A binder at this site has to satisfy several kinds of chemistry at once: a helical face that mixes nonpolar and charged side chains, a strand whose backbone offers hydrogen bonds, and the loops alongside. The target is a BolA family transcriptional regulator from Gammaproteobacteria, and the binder is a 125-residue nanobody. All structures and outcomes here are computed predictions, untested by experiment.

Target sequence: MSNSRVERIQATINTALQPDFLDIIDDSQAHAGDPGAQNGAGHYVVSIVSKQFVGCSMVQRHRLVYDALASFMPTEIHALRIKALTPDEKALKA

Starting nanobody: EVQLVESGGGVVQPGRSLRLSCAASGFTLDDSFMHWVRQAPGKGLEWIGNILGPKYRAYNPSLKSLVTISRDDSTNTLYLQMNSLRAEDTAIYYCARVNNLDHIRFGANAEYDSWGKGTLVTVSS

Numbering runs sequentially along each chain and follows no antibody scheme. At the start, CDR1 and CDR2 lie against the helix bearing target Arg63 and Tyr66, while CDR3 pairs with the backbone of target His78, Leu80 and Ile82. Each round edits the best design so far and is compared with it, and only improvements are carried forward.

In round 1, the R105P+F106A variant may well bind less tightly than the starting design, according to the prediction. In CDR3, Arg105 forms a salt bridge with target Asp34, while Phe106 rests against target Met73, Pro74 and His78 and pairs with the His78 backbone. The variant cannot be placed reliably on the target. Losing the charge, losing the ring or constraining the loop with proline could each be responsible.

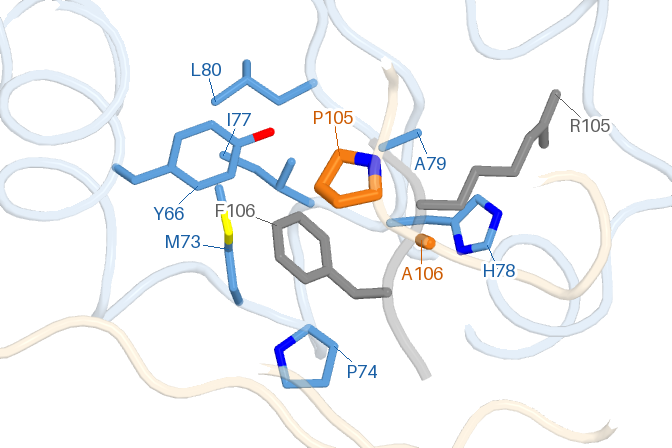
R105P+F106A near target Met73, Pro74 and His78, with old side chains in gray, new ones in orange and target residues in blue. Throughout, dashed lines are the polar contacts of just the one model drawn; the discussion ignores those that don't recur across predictions.

If F33P is introduced in round 2, binding is predicted to weaken. Phe33 of CDR1 lies against target Tyr66, and no dependable structure emerges for its replacement. Proline removes both the aromatic ring and a backbone NH, so it may cost packing and also disturb the local fold.

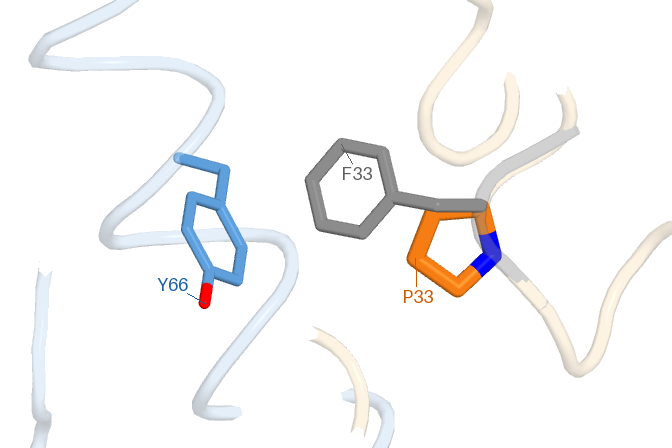
F33P beside target Tyr66, with the variant overlaid on the earlier design's pose.

Round 3 sets L101D against the starting design, and the variant is expected to bind more weakly. Leu101 in CDR3 contacts target Val59 and His62, and its backbone hydrogen-bonds to target Tyr66. Where aspartate would sit is uncertain, but a carboxylate probably pays to shed water beside a valine.

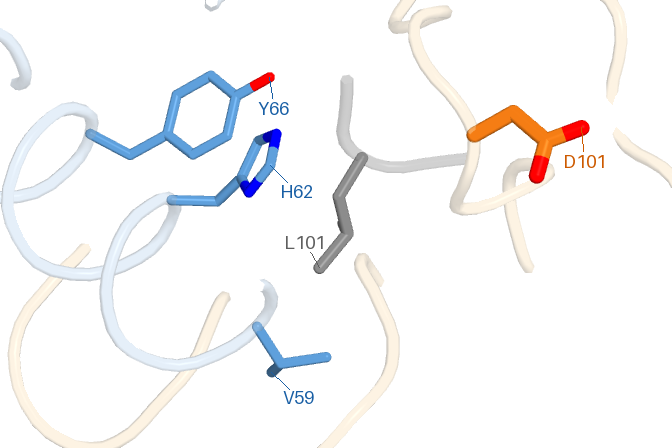
L101D, overlaid on the earlier pose, with target Val59, His62 and Tyr66.

The computed binding call for D102A+H103K in round 4 is a large gain. In CDR3, Ala102 gives up the aspartate's contact with target His62 but keeps the backbone pairing with target Ile82, and Lys103 lies against target Arg81 as the histidine did. The backbone of binder Phe106 also gains a hydrogen bond to target His78. Removing a carboxylate from beside the paired backbones may let the loop settle better, though neither edit can be credited alone. Both are carried forward.

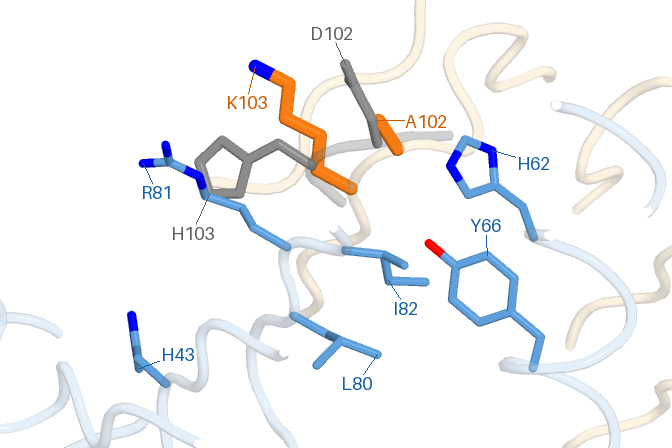
D102A+H103K with target His62, Arg81 and Ile82.

As for L101Y+I104V in round 5, the binder ends up with far worse predicted binding than the best design so far. Before these CDR3 edits, Leu101 meets target Val59 and His62, while Ile104 touches target Tyr66, Met73 and Leu80 and pairs with the Leu80 backbone. The new arrangement is unresolved. Tyrosine may be too bulky for the first spot, and valine too short for the second.

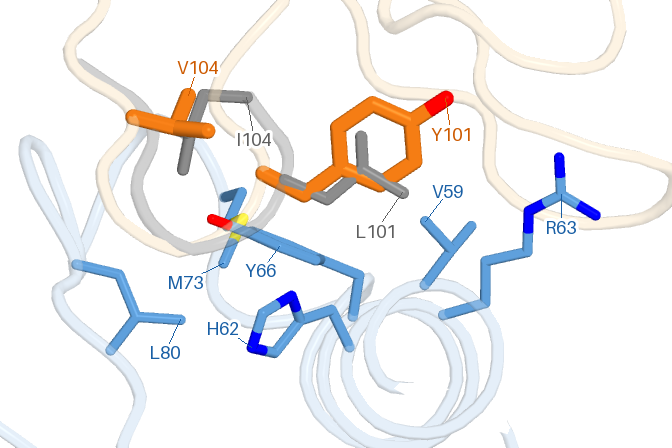
L101Y+I104V among target Val59, His62, Tyr66, Met73 and Leu80.

Round 6 assesses A102E+F106A, whose modelled binding is much weaker than that of the best design so far. The pair puts an acid back where CDR3 pairs with target Ile82 and removes the ring that covers target Met73, Pro74 and His78. Either change could hurt, and there is no trustworthy complex to show how.

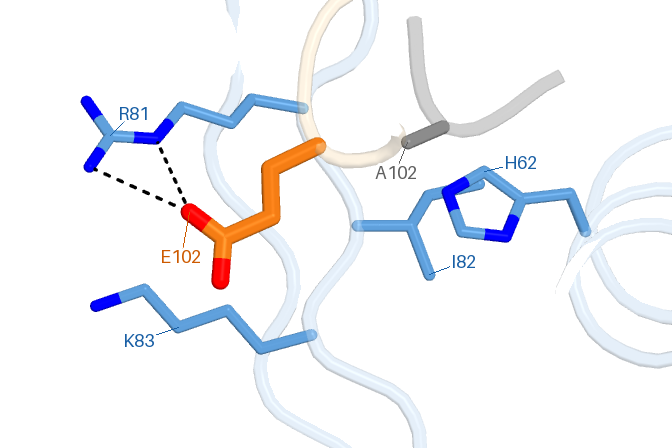
A102E near target His62, Arg81, Ile82 and Lys83.

Taken alone, Y56F in round 7 may well tighten binding, the prediction suggests. This CDR2 ring lies on target Tyr66, Ala70 and Met73 with or without its hydroxyl. A hydrogen bond from its backbone to target Asp67 disappears, as does the contact of binder Pro61 with target Pro74, so the contacts do not explain the gain. Possibly this largely nonpolar patch prefers a ring with no hydroxyl to desolvate. The edit is kept.

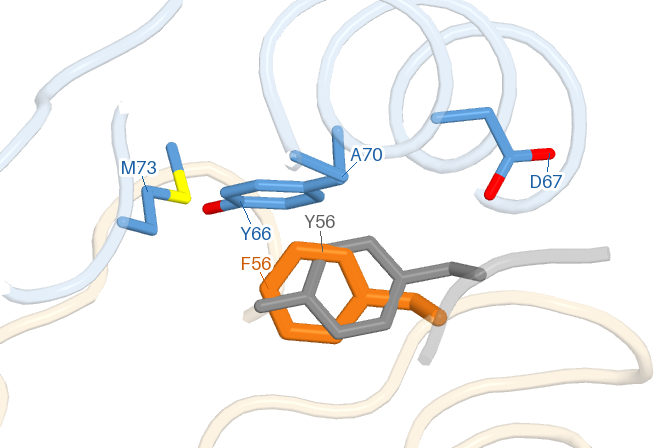
Y56F against target Tyr66, Asp67, Ala70 and Met73.

If A102D+R105E is introduced in round 8, binding is expected to weaken. Binder Asp102 retains the backbone pairing with target Ile82. Binder Glu105 still touches target Ala79, but it puts a negative charge near target Asp34, where arginine made a salt bridge. That repulsion is a plausible cause, although the acid at position 102 may contribute.

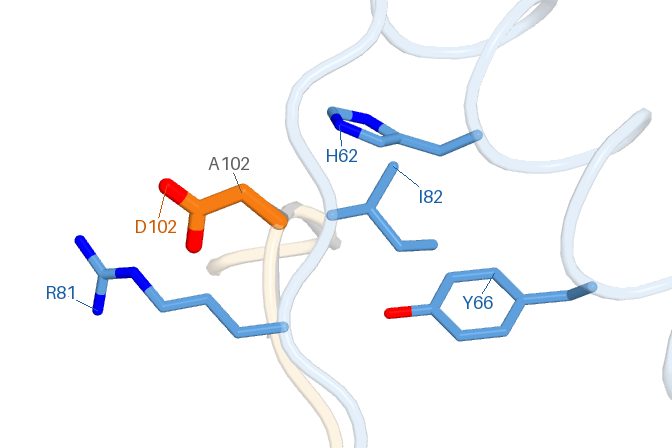
A102D with target His62, Arg81 and Ile82.

Round 9 compares K55R with the best design so far, and the two are predicted to bind about equally. Lys55 in CDR2 already lies against target Asp67, and arginine adds a salt bridge to that contact. Water competes for charged groups, which may be why the bridge brings no clear benefit. Lysine stays.

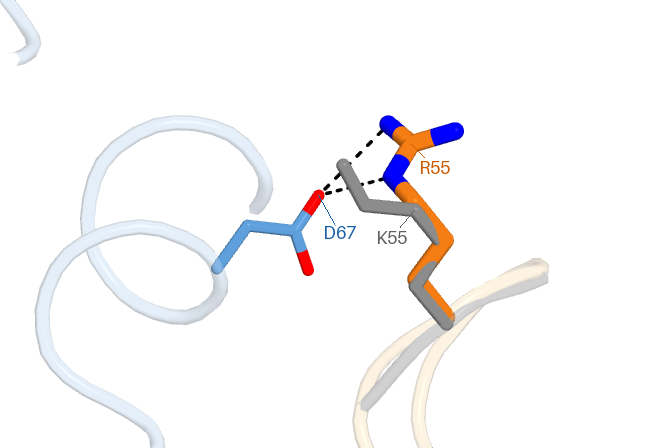
K55R beside target Asp67.

The computed call for Y59I in round 10 is essentially no change in binding. Tyrosine and isoleucine at this CDR2 position both only graze target Pro74, so there is probably little to gain or lose. Tyrosine is retained.

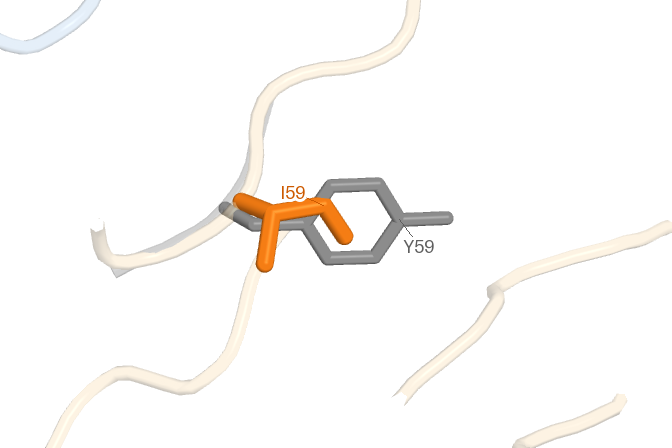
Y59I, with no target residue near enough to be drawn.

With R105Y+F106W in round 11, the binder ends up binding far worse in the prediction. Binder Tyr105 touches target His43 and Ala79 but forfeits the salt bridge to target Asp34. Binder Trp106 keeps the phenylalanine's packing partners and backbone pairing, and trades the additional hydrogen bond to target His78 for one to the backbone of target Ile77. The new contacts apparently cannot offset the lost charge pair, the added bulk, or both.

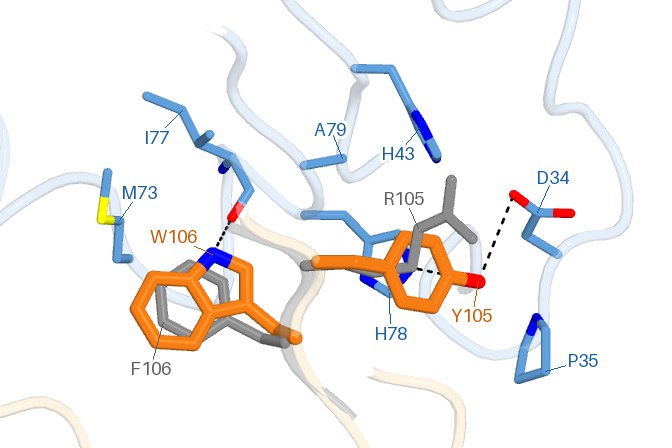
R105Y+F106W among target Asp34, His43, Met73, Ile77, His78 and Ala79.

Round 12 examines F56S, and its predicted binding falls far below that of the best design so far. Binder Phe56 spans target Tyr66, Ala70 and Met73, a surface that a small polar serine is unlikely to cover. The variant has no reliable placement, but together with Y56F the result suggests that the ring is what counts here.

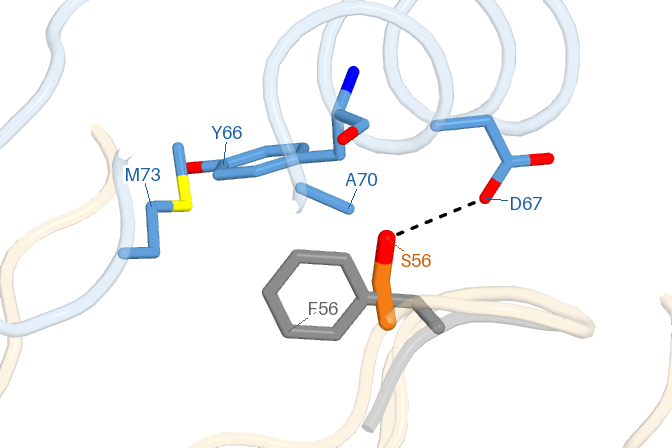
F56S with target Tyr66, Asp67, Ala70 and Met73.

In round 13, G53D+F106I may well bind much less tightly, going by the calculation. Gly53 of CDR2 only brushes target Arg63, and binder Phe106 sits on target Met73, Pro74 and His78. The variant's geometry is uncertain, so no new salt bridge to that arginine can be assumed. Aspartate may strain a loop suited to glycine, and branched isoleucine may be a poor substitute for a flat ring.

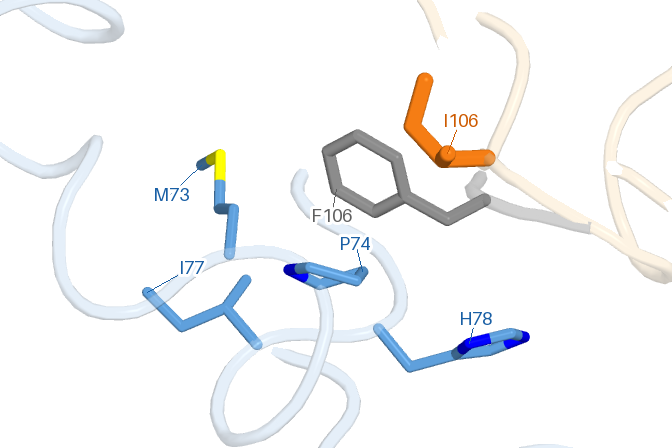
F106I, overlaid on the earlier pose, near target Met73, Pro74, Ile77 and His78.

If L101W is introduced in round 14, binding is predicted to weaken sharply. Tryptophan keeps the leucine's contacts with target Val59 and His62 and its backbone hydrogen bond to target Tyr66, and binder Pro61 regains target Pro74. These contacts do not account for the loss. With aspartate also disfavored, the position seems to need a nonpolar side chain of moderate size.

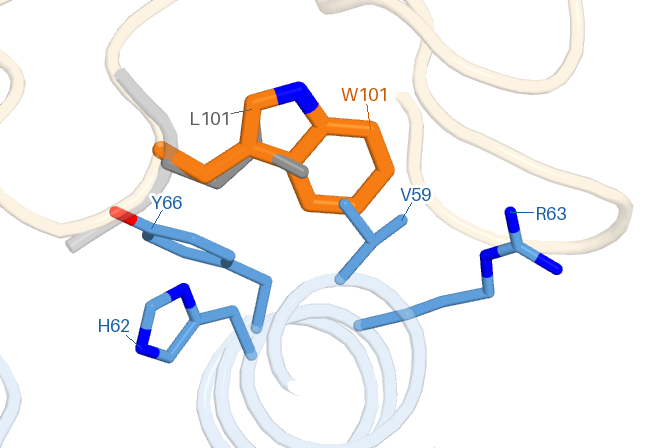
L101W against target Val59, His62, Arg63 and Tyr66.

Round 15 weighs K55D against the best design so far, and the variant is modelled as the weaker binder. The lysine's contact with target Asp67 gives way to two acids close together. Repulsion is the likely reason, consistent with lysine and arginine serving about equally here.

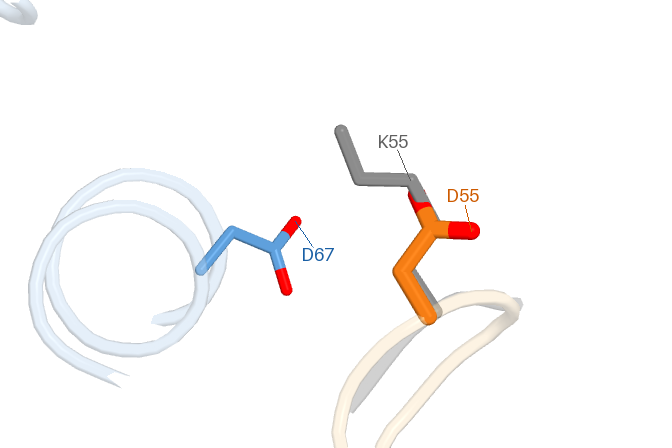
K55D beside target Asp67.

The predicted binding call for L52V in round 16 is a large loss. Leu52 in CDR2 leans on target Arg63 and Tyr66, and the variant yields no convincing bound structure. Valine is shorter and branches closer to the backbone, so it may fail to reach the helix despite being similarly nonpolar.

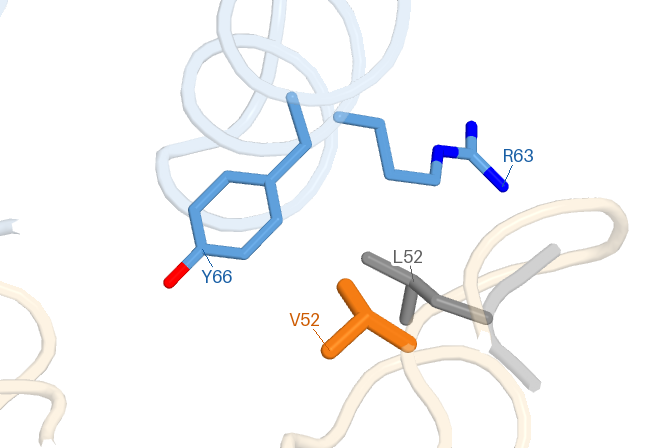
L52V near target Arg63 and Tyr66.

As for N109D in round 17, the binder ends up with better predicted binding. Asn109 in CDR3 makes only glancing contact with target Asp34, whereas aspartate hydrogen-bonds to target His78. Framework Pro61 of the binder also returns to target Pro74. A carboxylate is a good partner for a histidine NH, which may explain the gain, and the edit is carried forward.

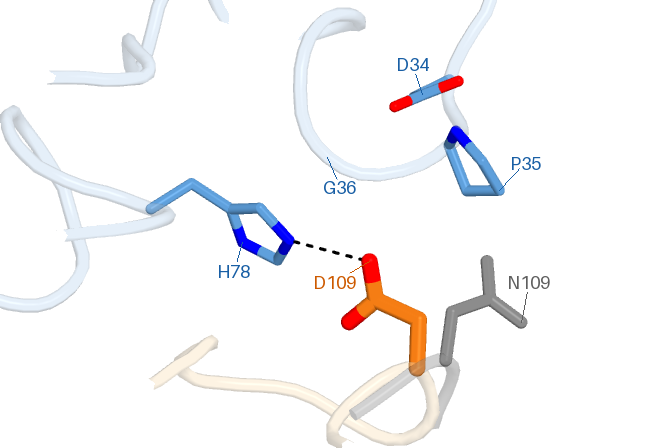
N109D with target Asp34, Pro35, Gly36 and His78.

Round 18 assesses K103E, whose computed binding is on par with that of the best design so far. Either CDR3 side chain lies along target Arg81, and glutamate forms no salt bridge with it. Charge seems to matter little here, which hints that lysine's positive charge is not what drives round 4. Lysine stays.

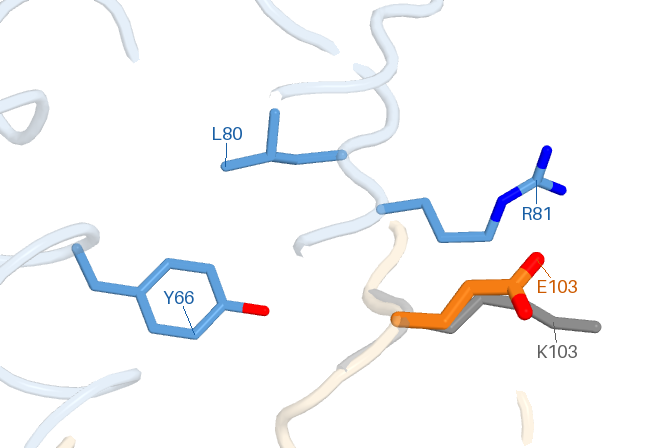
K103E near target Tyr66, Leu80 and Arg81.

The best design overall carries Y56F+D102A+H103K+N109D. It is predicted to bind far better than the start, with a confidently modelled interface.

Final sequence: EVQLVESGGGVVQPGRSLRLSCAASGFTLDDSFMHWVRQAPGKGLEWIGNILGPKFRAYNPSLKSLVTISRDDSTNTLYLQMNSLRAEDTAIYYCARVNNLAKIRFGADAEYDSWGKGTLVTVSS

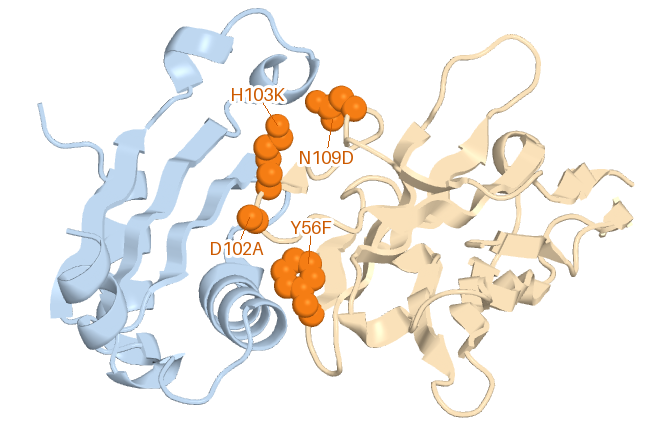
The whole final complex, with the target in pale blue, the binder in pale orange and side chains that differ from the start as orange spheres.

The predictions favor a binder that pairs its CDR3 backbone with target His78, Leu80 and Ile82 and covers the neighboring helix with well-fitted nonpolar side chains. On the binder, that means phenylalanine at 33 and 56 and leucine at 52 and 101. Ala102, Ile104, Arg105 and Phe106 also belong to the favored set, though the evidence for them comes only from paired edits.

Around this core, the predictions favor positive binder residues at 55 and 105, facing target Asp67 and Asp34, and aspartate at 109 for target His78. Binder Asp30 and Asp31 form salt bridges with target Arg63 but are never varied, while binder positions 59 and 103 tolerate the replacements tried. The things to avoid are acids facing the target's acids, loss of the interface rings, a shorter side chain at binder position 52, and an acid or a bulky aromatic at 101.